Designing a nanobody against a CobW C-terminal domain

The starting design is a 115-residue nanobody modelled against the strands and neighbouring loops of a CobW C-terminal domain-containing protein from Paenibacillus selenitireducens. Every structure and binding outcome here comes from computation, not experiment.

Target sequence: MSHRTVRLSSNPVLERNPVRSEPSVIPSHTRLRTLCLPCPSNGSITRVQVEHFIMQWSNQLIRAKGDIKFAAHQETQLMQFAGKRIYWEKTRADTDDSYIVLIGLDMDIDLIKQSWARLLPSP

Starting nanobody: EVQLVESGGGLVQTGDSLRLSCAASGSGGDIEIWAWFRQAPGKQRELVARVLNDGETKYADFAKVRFTISRDTAKQTVYLQMSSLRPEDTAVYYCAVTYLADRYWGQGTQVTVSS

Predicted complex (target, then binder):
Amino acid sequence: MSHRTVRLSSNPVLERNPVRSEPSVIPSHTRLRTLCLPCPSNGSITRVQVEHFIMQWSNQLIRAKGDIKFAAHQETQLMQFAGKRIYWEKTRADTDDSYIVLIGLDMDIDLIKQSWARLLPSP
Amino acid sequence: EVQLVESGGGLVQTGDSLRLSCAASGSGGDIEIWAWFRQAPGKQRELVARVLNDGETKYADFAKVRFTISRDTAKQTVYLQMSSLRPEDTAVYYCAVTYLADRYWGQGTQVTVSS
Repeated sequence: MSHRTVRLSSNPVLERNPVRSEPSVIPSHTRLRTLCLPCPSNGSITRVQVEHFIMQWSNQLIRAKGDIKFAAHQETQLMQFAGKRIYWEKTRADTDDSYIVLIGLDMDIDLIKQSWARLLPSP
Repeated sequence: EVQLVESGGGLVQTGDSLRLSCAASGSGGDIEIWAWFRQAPGKQRELVARVLNDGETKYADFAKVRFTISRDTAKQTVYLQMSSLRPEDTAVYYCAVTYLADRYWGQGTQVTVSS
């Protein structure tokens, strides 16, 4: 079980580039995009489902974060995704509203939403 | 850094209406979630209502009929219209936003409903 004590990589490939004063050659049309995905309030989604979902889309994500309520033991945990790794932290944050915020460039919003919807139990 | 300023609280009578406002500044882009919470003395803070950037709303059961959350994106402002106020609605009301996955809180505005 190597995934819960994930080594935190805080140093991606170090490219020491001086601050460039040249104009940007990349249009700013590809700014950061965000997507909020509500979780079931009854806590029916599982930690494994969240992990599989995040990793499925990890190539489109820079960061993700959410306080997620789990039905098992009425427990809320903070999920964070950064540096291609998922971190979990037990929290006492009171939440009547569970969600995950995804942050990335060029995210396929519709496909991500569809993939998320397929994880959720039917009403 | 996102900064939030609530306004519109006060002392009102049972049955009155009141509109809370919360203005956000310092975000460089769209705020993902706008929310109102409240905390009565001796109680835990609870969600009243929230609205997502796409317009989807959620209300606490006590708020579903009597309260309406709305926003003005041009002003970066969220509102809570409260109608038919009751003494049990007495609380400090907090604005909260989520921006780039981080939660920011206002200082709160007091709402007091007398009989």

Numbering runs sequentially along each chain. In the binder's CDR1 loop, Glu32 and Ile33 lie against target Thr34, Cys36, Tyr99 and Val101. In CDR2, Leu52 covers target Cys36 and Pro38, Arg50 and Lys58 pair with target Asp97, and Asp54 pairs with target Lys113. CDR3 reaches target Lys65, Tyr99, Val101 and Ile103. Each replacement is made in the binder and judged against the baseline, the best design so far.

1. What does Ala101→Leu do in CDR3? Predicted binding is weaker, and alanine stays. It rests against target Lys65 and Val101, whereas the leucine design cannot be placed reliably. Room here may be limited.

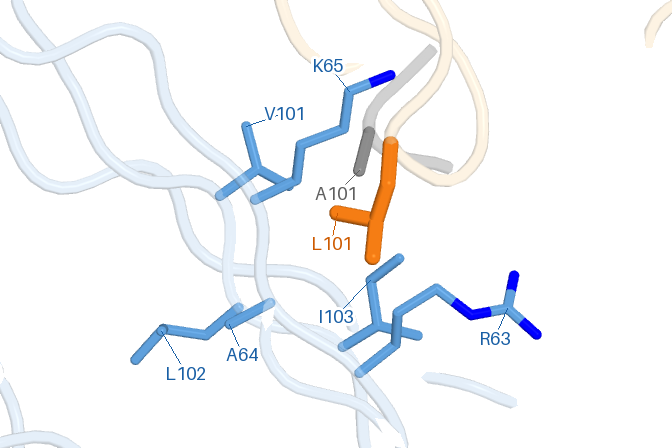
Ala101→Leu laid onto the earlier pose, with the old side chain gray, the new one orange and target residues, including Lys65 and Val101, blue. Each close-up shows one of several predicted models, with close polar atoms joined by dashes; the description keeps to bonds found in a majority of the models.

2. How does Arg103→Phe fare in the same loop? It makes predicted binding much weaker and is dropped. Arginine hydrogen-bonds to target Tyr99, which a phenylalanine side chain cannot do. That may explain the result, although the new pose is uncertain.

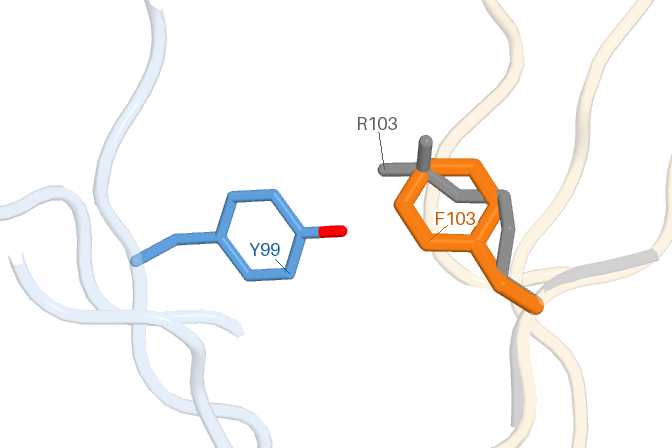
Arg103→Phe overlaid on the earlier pose, beside target Tyr99.

3. What about Ala101→Tyr? Predicted binding is weaker, leaving the baseline unchanged. No dependable pose emerges, but the leucine and tyrosine results together suggest that the surface at target Lys65 and Val101 prefers a small partner.

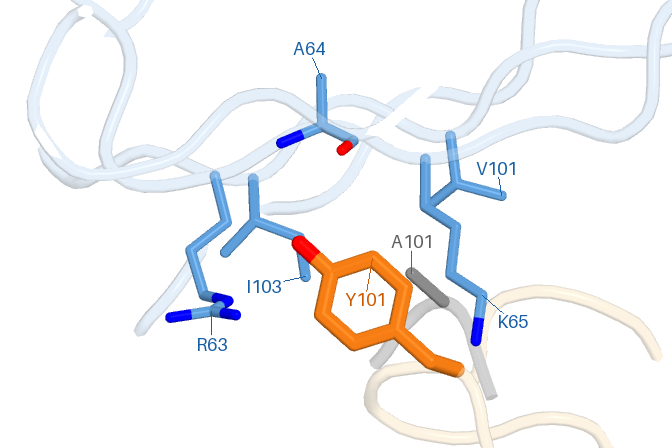
Ala101→Tyr with target Arg63, Lys65, Val101 and Ile103.

4. What follows from Arg50→His in CDR2? The design has much weaker predicted binding and is set aside. Arginine lies along target Asp97 and forms a salt bridge with it. Shorter and mostly neutral, histidine probably cannot stand in, though its own contacts are unresolved.

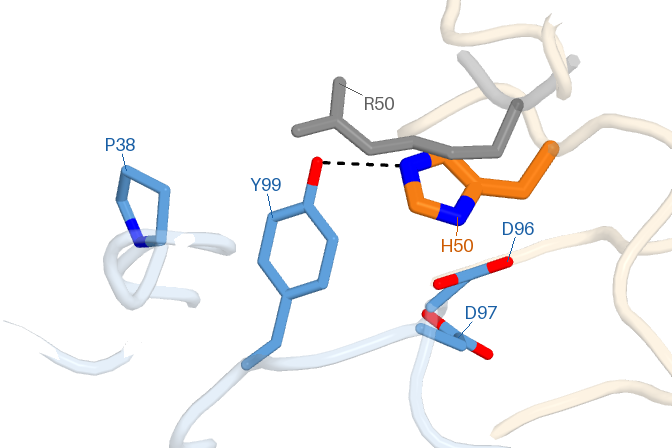
Arg50→His with target Pro38, Asp96, Asp97 and Tyr99.

5. How do Glu32→Phe in CDR1 and Arg103→Ser in CDR3 do together? Predicted binding is much weaker, and neither is kept. They remove the side chains that hydrogen-bond to target Thr34 and Tyr99, respectively. The resulting pose is unreliable, and either replacement could be responsible.

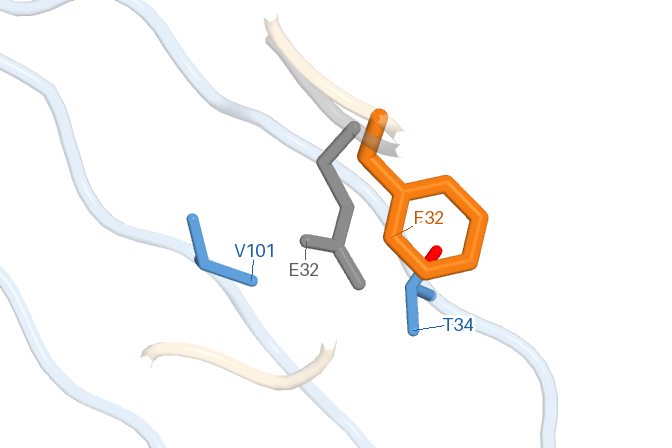
Glu32→Phe laid onto the earlier pose, near target Thr34 and Val101.

6. What happens with Lys58→Thr in CDR2? Weaker predicted binding leaves lysine in place. It forms a salt bridge with target Asp97 and a hydrogen bond to the backbone of target Asp96. Short, uncharged threonine is unlikely to reproduce these, and the design has no clear placement.

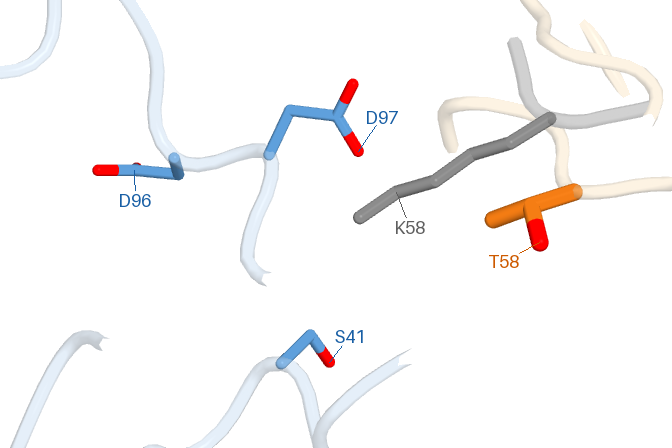
Lys58→Thr with target Ser41, Asp96 and Asp97.

7. What does Leu52→Phe do in CDR2? Predicted binding is much stronger, and this design becomes the baseline. Phenylalanine keeps leucine's contacts with target Cys36 and Pro38 and also reaches target Tyr99, so the broad ring probably covers this nonpolar patch more fully. Elsewhere, binder Leu47 meets target Asp97, and binder Asn53 takes over from Glu32 in hydrogen-bonding to target Thr34.

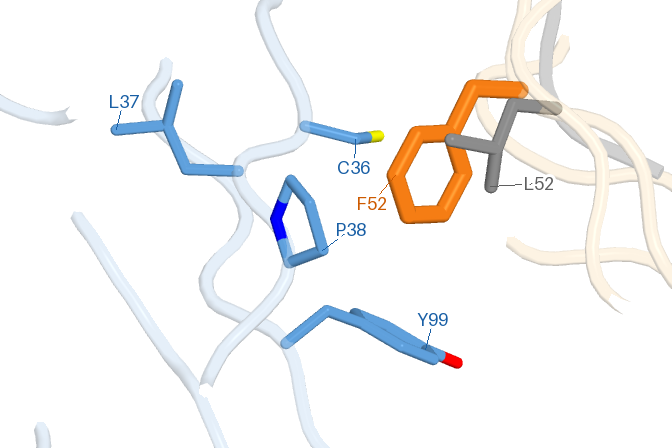
Leu52→Phe with target Cys36, Leu37, Pro38 and Tyr99.

8. How does Leu100→Asp fare in CDR3? Predicted binding is about the same, so the baseline stands. Leucine's backbone hydrogen bond to target Arg63 gives way to a salt bridge from aspartate. However, binder Asp102 loses its own bridge to that arginine, and binder Asn53 its bond to target Thr34, so gains and losses may cancel.

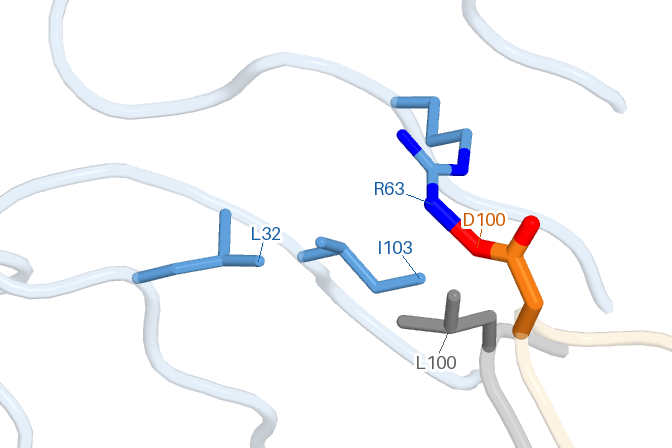
Leu100→Asp with target Leu32, Arg63 and Ile103.

9. What about Thr98→Asn, also in CDR3? It gives stronger predicted binding and is carried forward. Both the old and new side chains only graze target Tyr99 and Val101, so the contacts do not explain the gain.

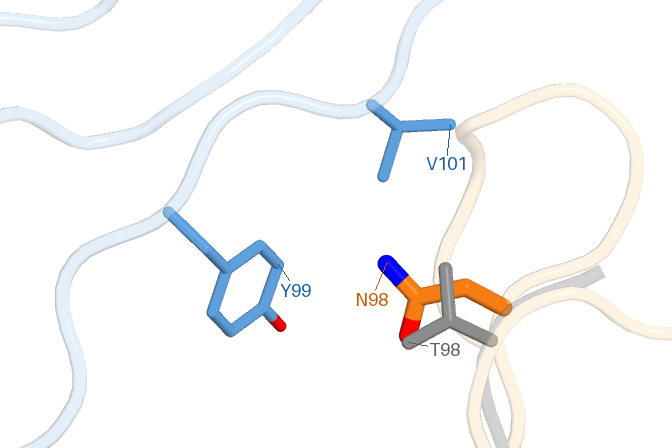
Thr98→Asn with target Tyr99 and Val101.

10. What comes of pairing Glu56→Tyr in CDR2 with Leu100→Asp? Predicted binding is stronger, and both join the baseline. Tyrosine settles against target Pro38, which glutamate hardly reaches, and aromatic rings often sit well on proline. Aspartate forms a salt bridge with target Arg63, which leucine by now only brushes. The pose shifts, bringing binder Phe37 against target Asp97, and binder Asn98 and Arg103 against target Tyr99. Meanwhile, binder Lys58 loses its bonds to target Asp96 and Asp97, and binder Asp102 its bridge to target Arg63. Aspartate alone makes little difference on an earlier baseline, but tyrosine is never tried alone, so the credit goes to the pair.

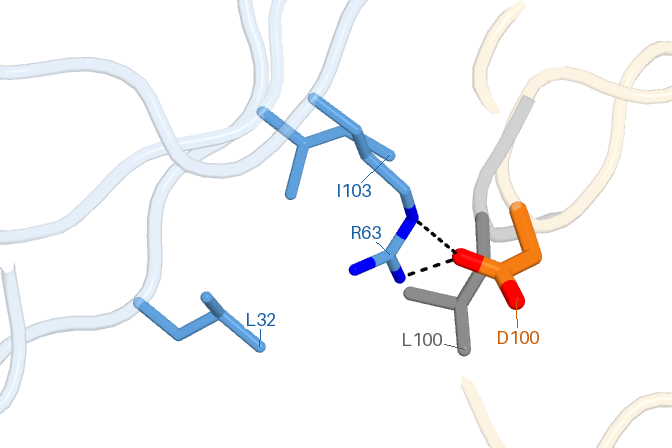
Leu100→Asp in the paired design, with target Leu32, Arg63 and Ile103.

11. How do Arg50→Tyr and Asn98→Arg fare together? Predicted binding is much weaker, and both are discarded. In the baseline, Arg50 pairs with target Asp97 and hydrogen-bonds to the backbone of target Ser98, while Asn98 hydrogen-bonds to target Tyr99. Lost charge at the first site or added bulk at the second could matter, but the pose is too uncertain to tell.

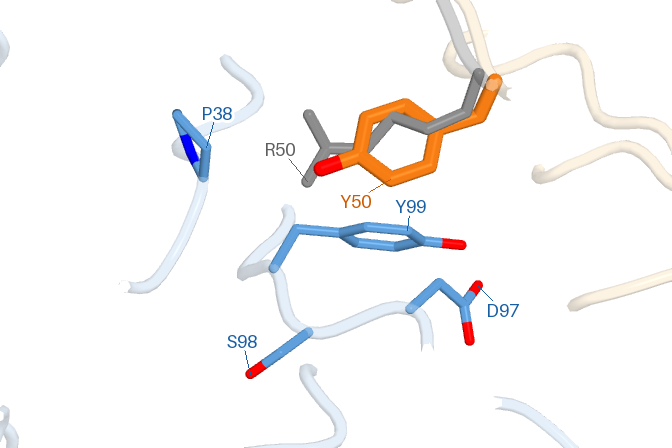
Arg50→Tyr with target Pro38, Asp97, Ser98 and Tyr99.

12. What do Asp102→Gln and Arg103→Leu do in CDR3? Together they yield much weaker predicted binding, so the baseline holds. Neutral glutamine cannot keep aspartate's salt bridge to target Lys65, and leucine may not reach target Tyr99 as arginine does. The new contacts are unknown, and the effects cannot be separated.

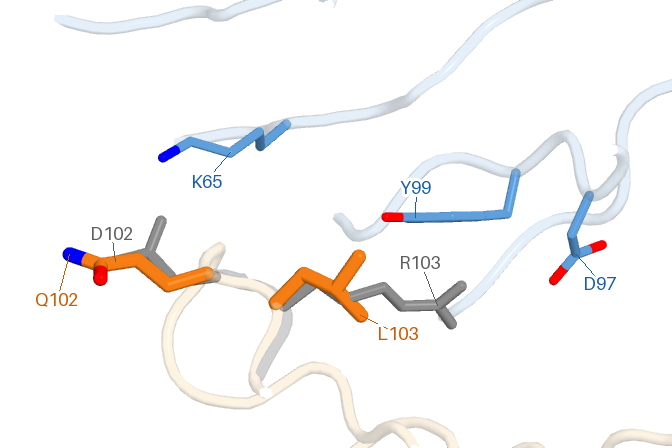
Asp102→Gln and Arg103→Leu overlaid on the earlier pose, with target Lys65, Asp97 and Tyr99.

13. And Asp102→Lys on its own? Predicted binding is much weaker, and aspartate remains. The design has no settled pose, but reversing the charge plausibly turns attraction to target Lys65 into repulsion.

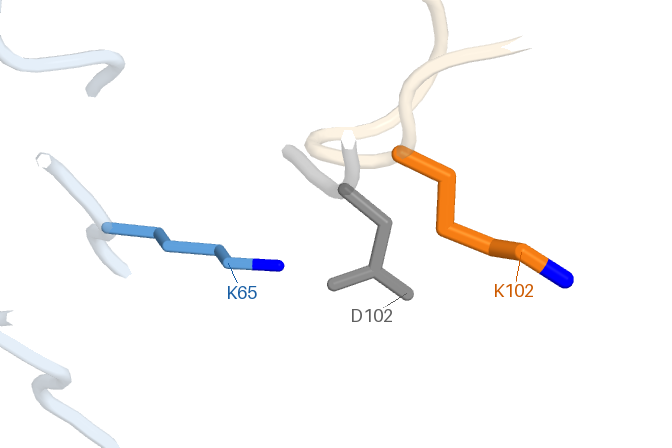
Asp102→Lys beside target Lys65.

14. What happens with Arg50→Met? Much weaker predicted binding rules it out. Methionine still lies against target Asp97, but the salt bridge and the backbone bond to target Ser98 are gone, and binder Phe52 loses touch with target Tyr99. Filling the space appears insufficient without arginine's charged, hydrogen-bonding tip.

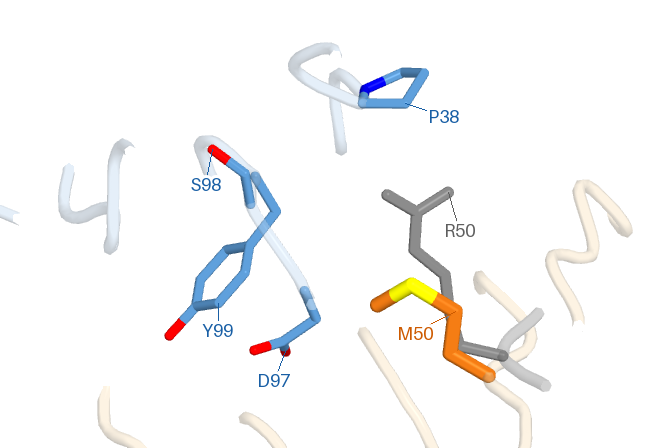
Arg50→Met with target Pro38, Asp97, Ser98 and Tyr99.

15. How does Asp100→Val fare? Predicted binding is much weaker, so aspartate is retained. Valine cannot form the salt bridge to target Arg63, and its design is not reliably placed. Since nonpolar leucine does about as well as aspartate earlier, the bridge may matter more in the shifted pose, or valine's branching near the backbone may suit the loop poorly.

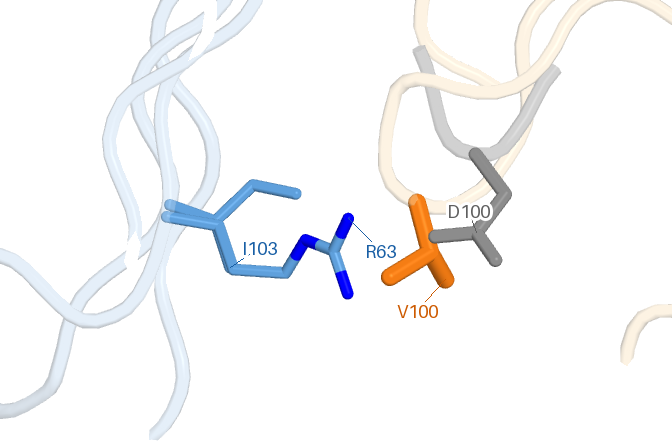
Asp100→Val with target Arg63 and Ile103.

16. What does Arg50→Phe do? It leaves predicted binding much weaker and is not adopted. The pose is doubtful, but the ring offers neither a charge for target Asp97 nor a hydrogen bond for target Ser98, which is the likely reason.

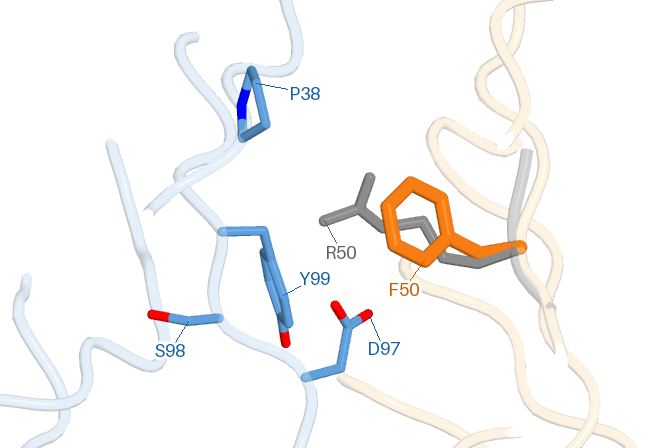
Arg50→Phe laid onto the earlier pose, with target Pro38, Asp97, Ser98 and Tyr99.

17. What about Arg50→Tyr with Asn53→Ser, both in CDR2? Predicted binding is much weaker, and the baseline is unchanged. The design gives up arginine's bridge to target Asp97 and puts asparagine's hydrogen bond to target Thr34 at risk, with no trustworthy pose resulting. The other Arg50 results suggest that losing arginine could suffice, while serine's effect is unknown.

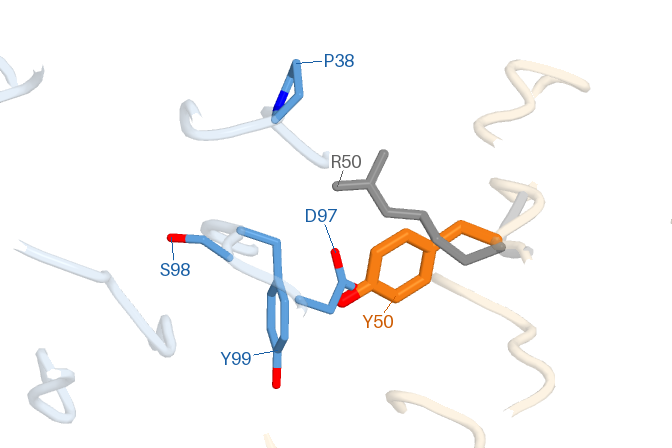
Arg50→Tyr overlaid on the earlier pose, with target Pro38, Asp97, Ser98 and Tyr99.

The best overall is design 10, carrying Leu52→Phe, Glu56→Tyr, Thr98→Asn and Leu100→Asp. Its predicted binding is much stronger than the starting design's, and its interface is modelled with confidence.

Final nanobody: EVQLVESGGGLVQTGDSLRLSCAASGSGGDIEIWAWFRQAPGKQRELVARVFNDGYTKYADFAKVRFTISRDTAKQTVYLQMSSLRPEDTAVYYCAVNYDADRYWGQGTQVTVSS

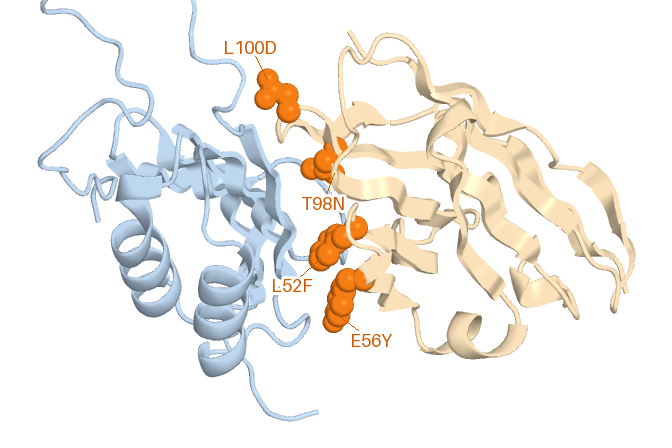
The whole final complex, with the target pale blue, the binder pale orange and side chains that differ from the start as orange spheres.

What does this target want from a binder? The predictions favor aromatic packing surrounded by matched charges. Binder Phe52, over target Cys36, Leu37, Pro38 and Tyr99, brings the clearest gain from a single replacement. Binder Arg50 supplies a long, positive side chain for target Asp97, and binder Asp102 a negative one for target Lys65. Binder Tyr56 and Asp100 are favored together, offering a ring to target Pro38 and an acid to target Arg63. Asparagine is preferred to threonine at binder position 98, and in the final pose it hydrogen-bonds to target Tyr99.

The predictions also favor keeping binder Ala101 small, Arg103 beside target Tyr99 and, at least in the starting pose, Lys58 near target Asp97. They disfavor neutral replacements for binder Arg50, bulk at position 101, a positive charge at 102, phenylalanine at 103 and valine at 100.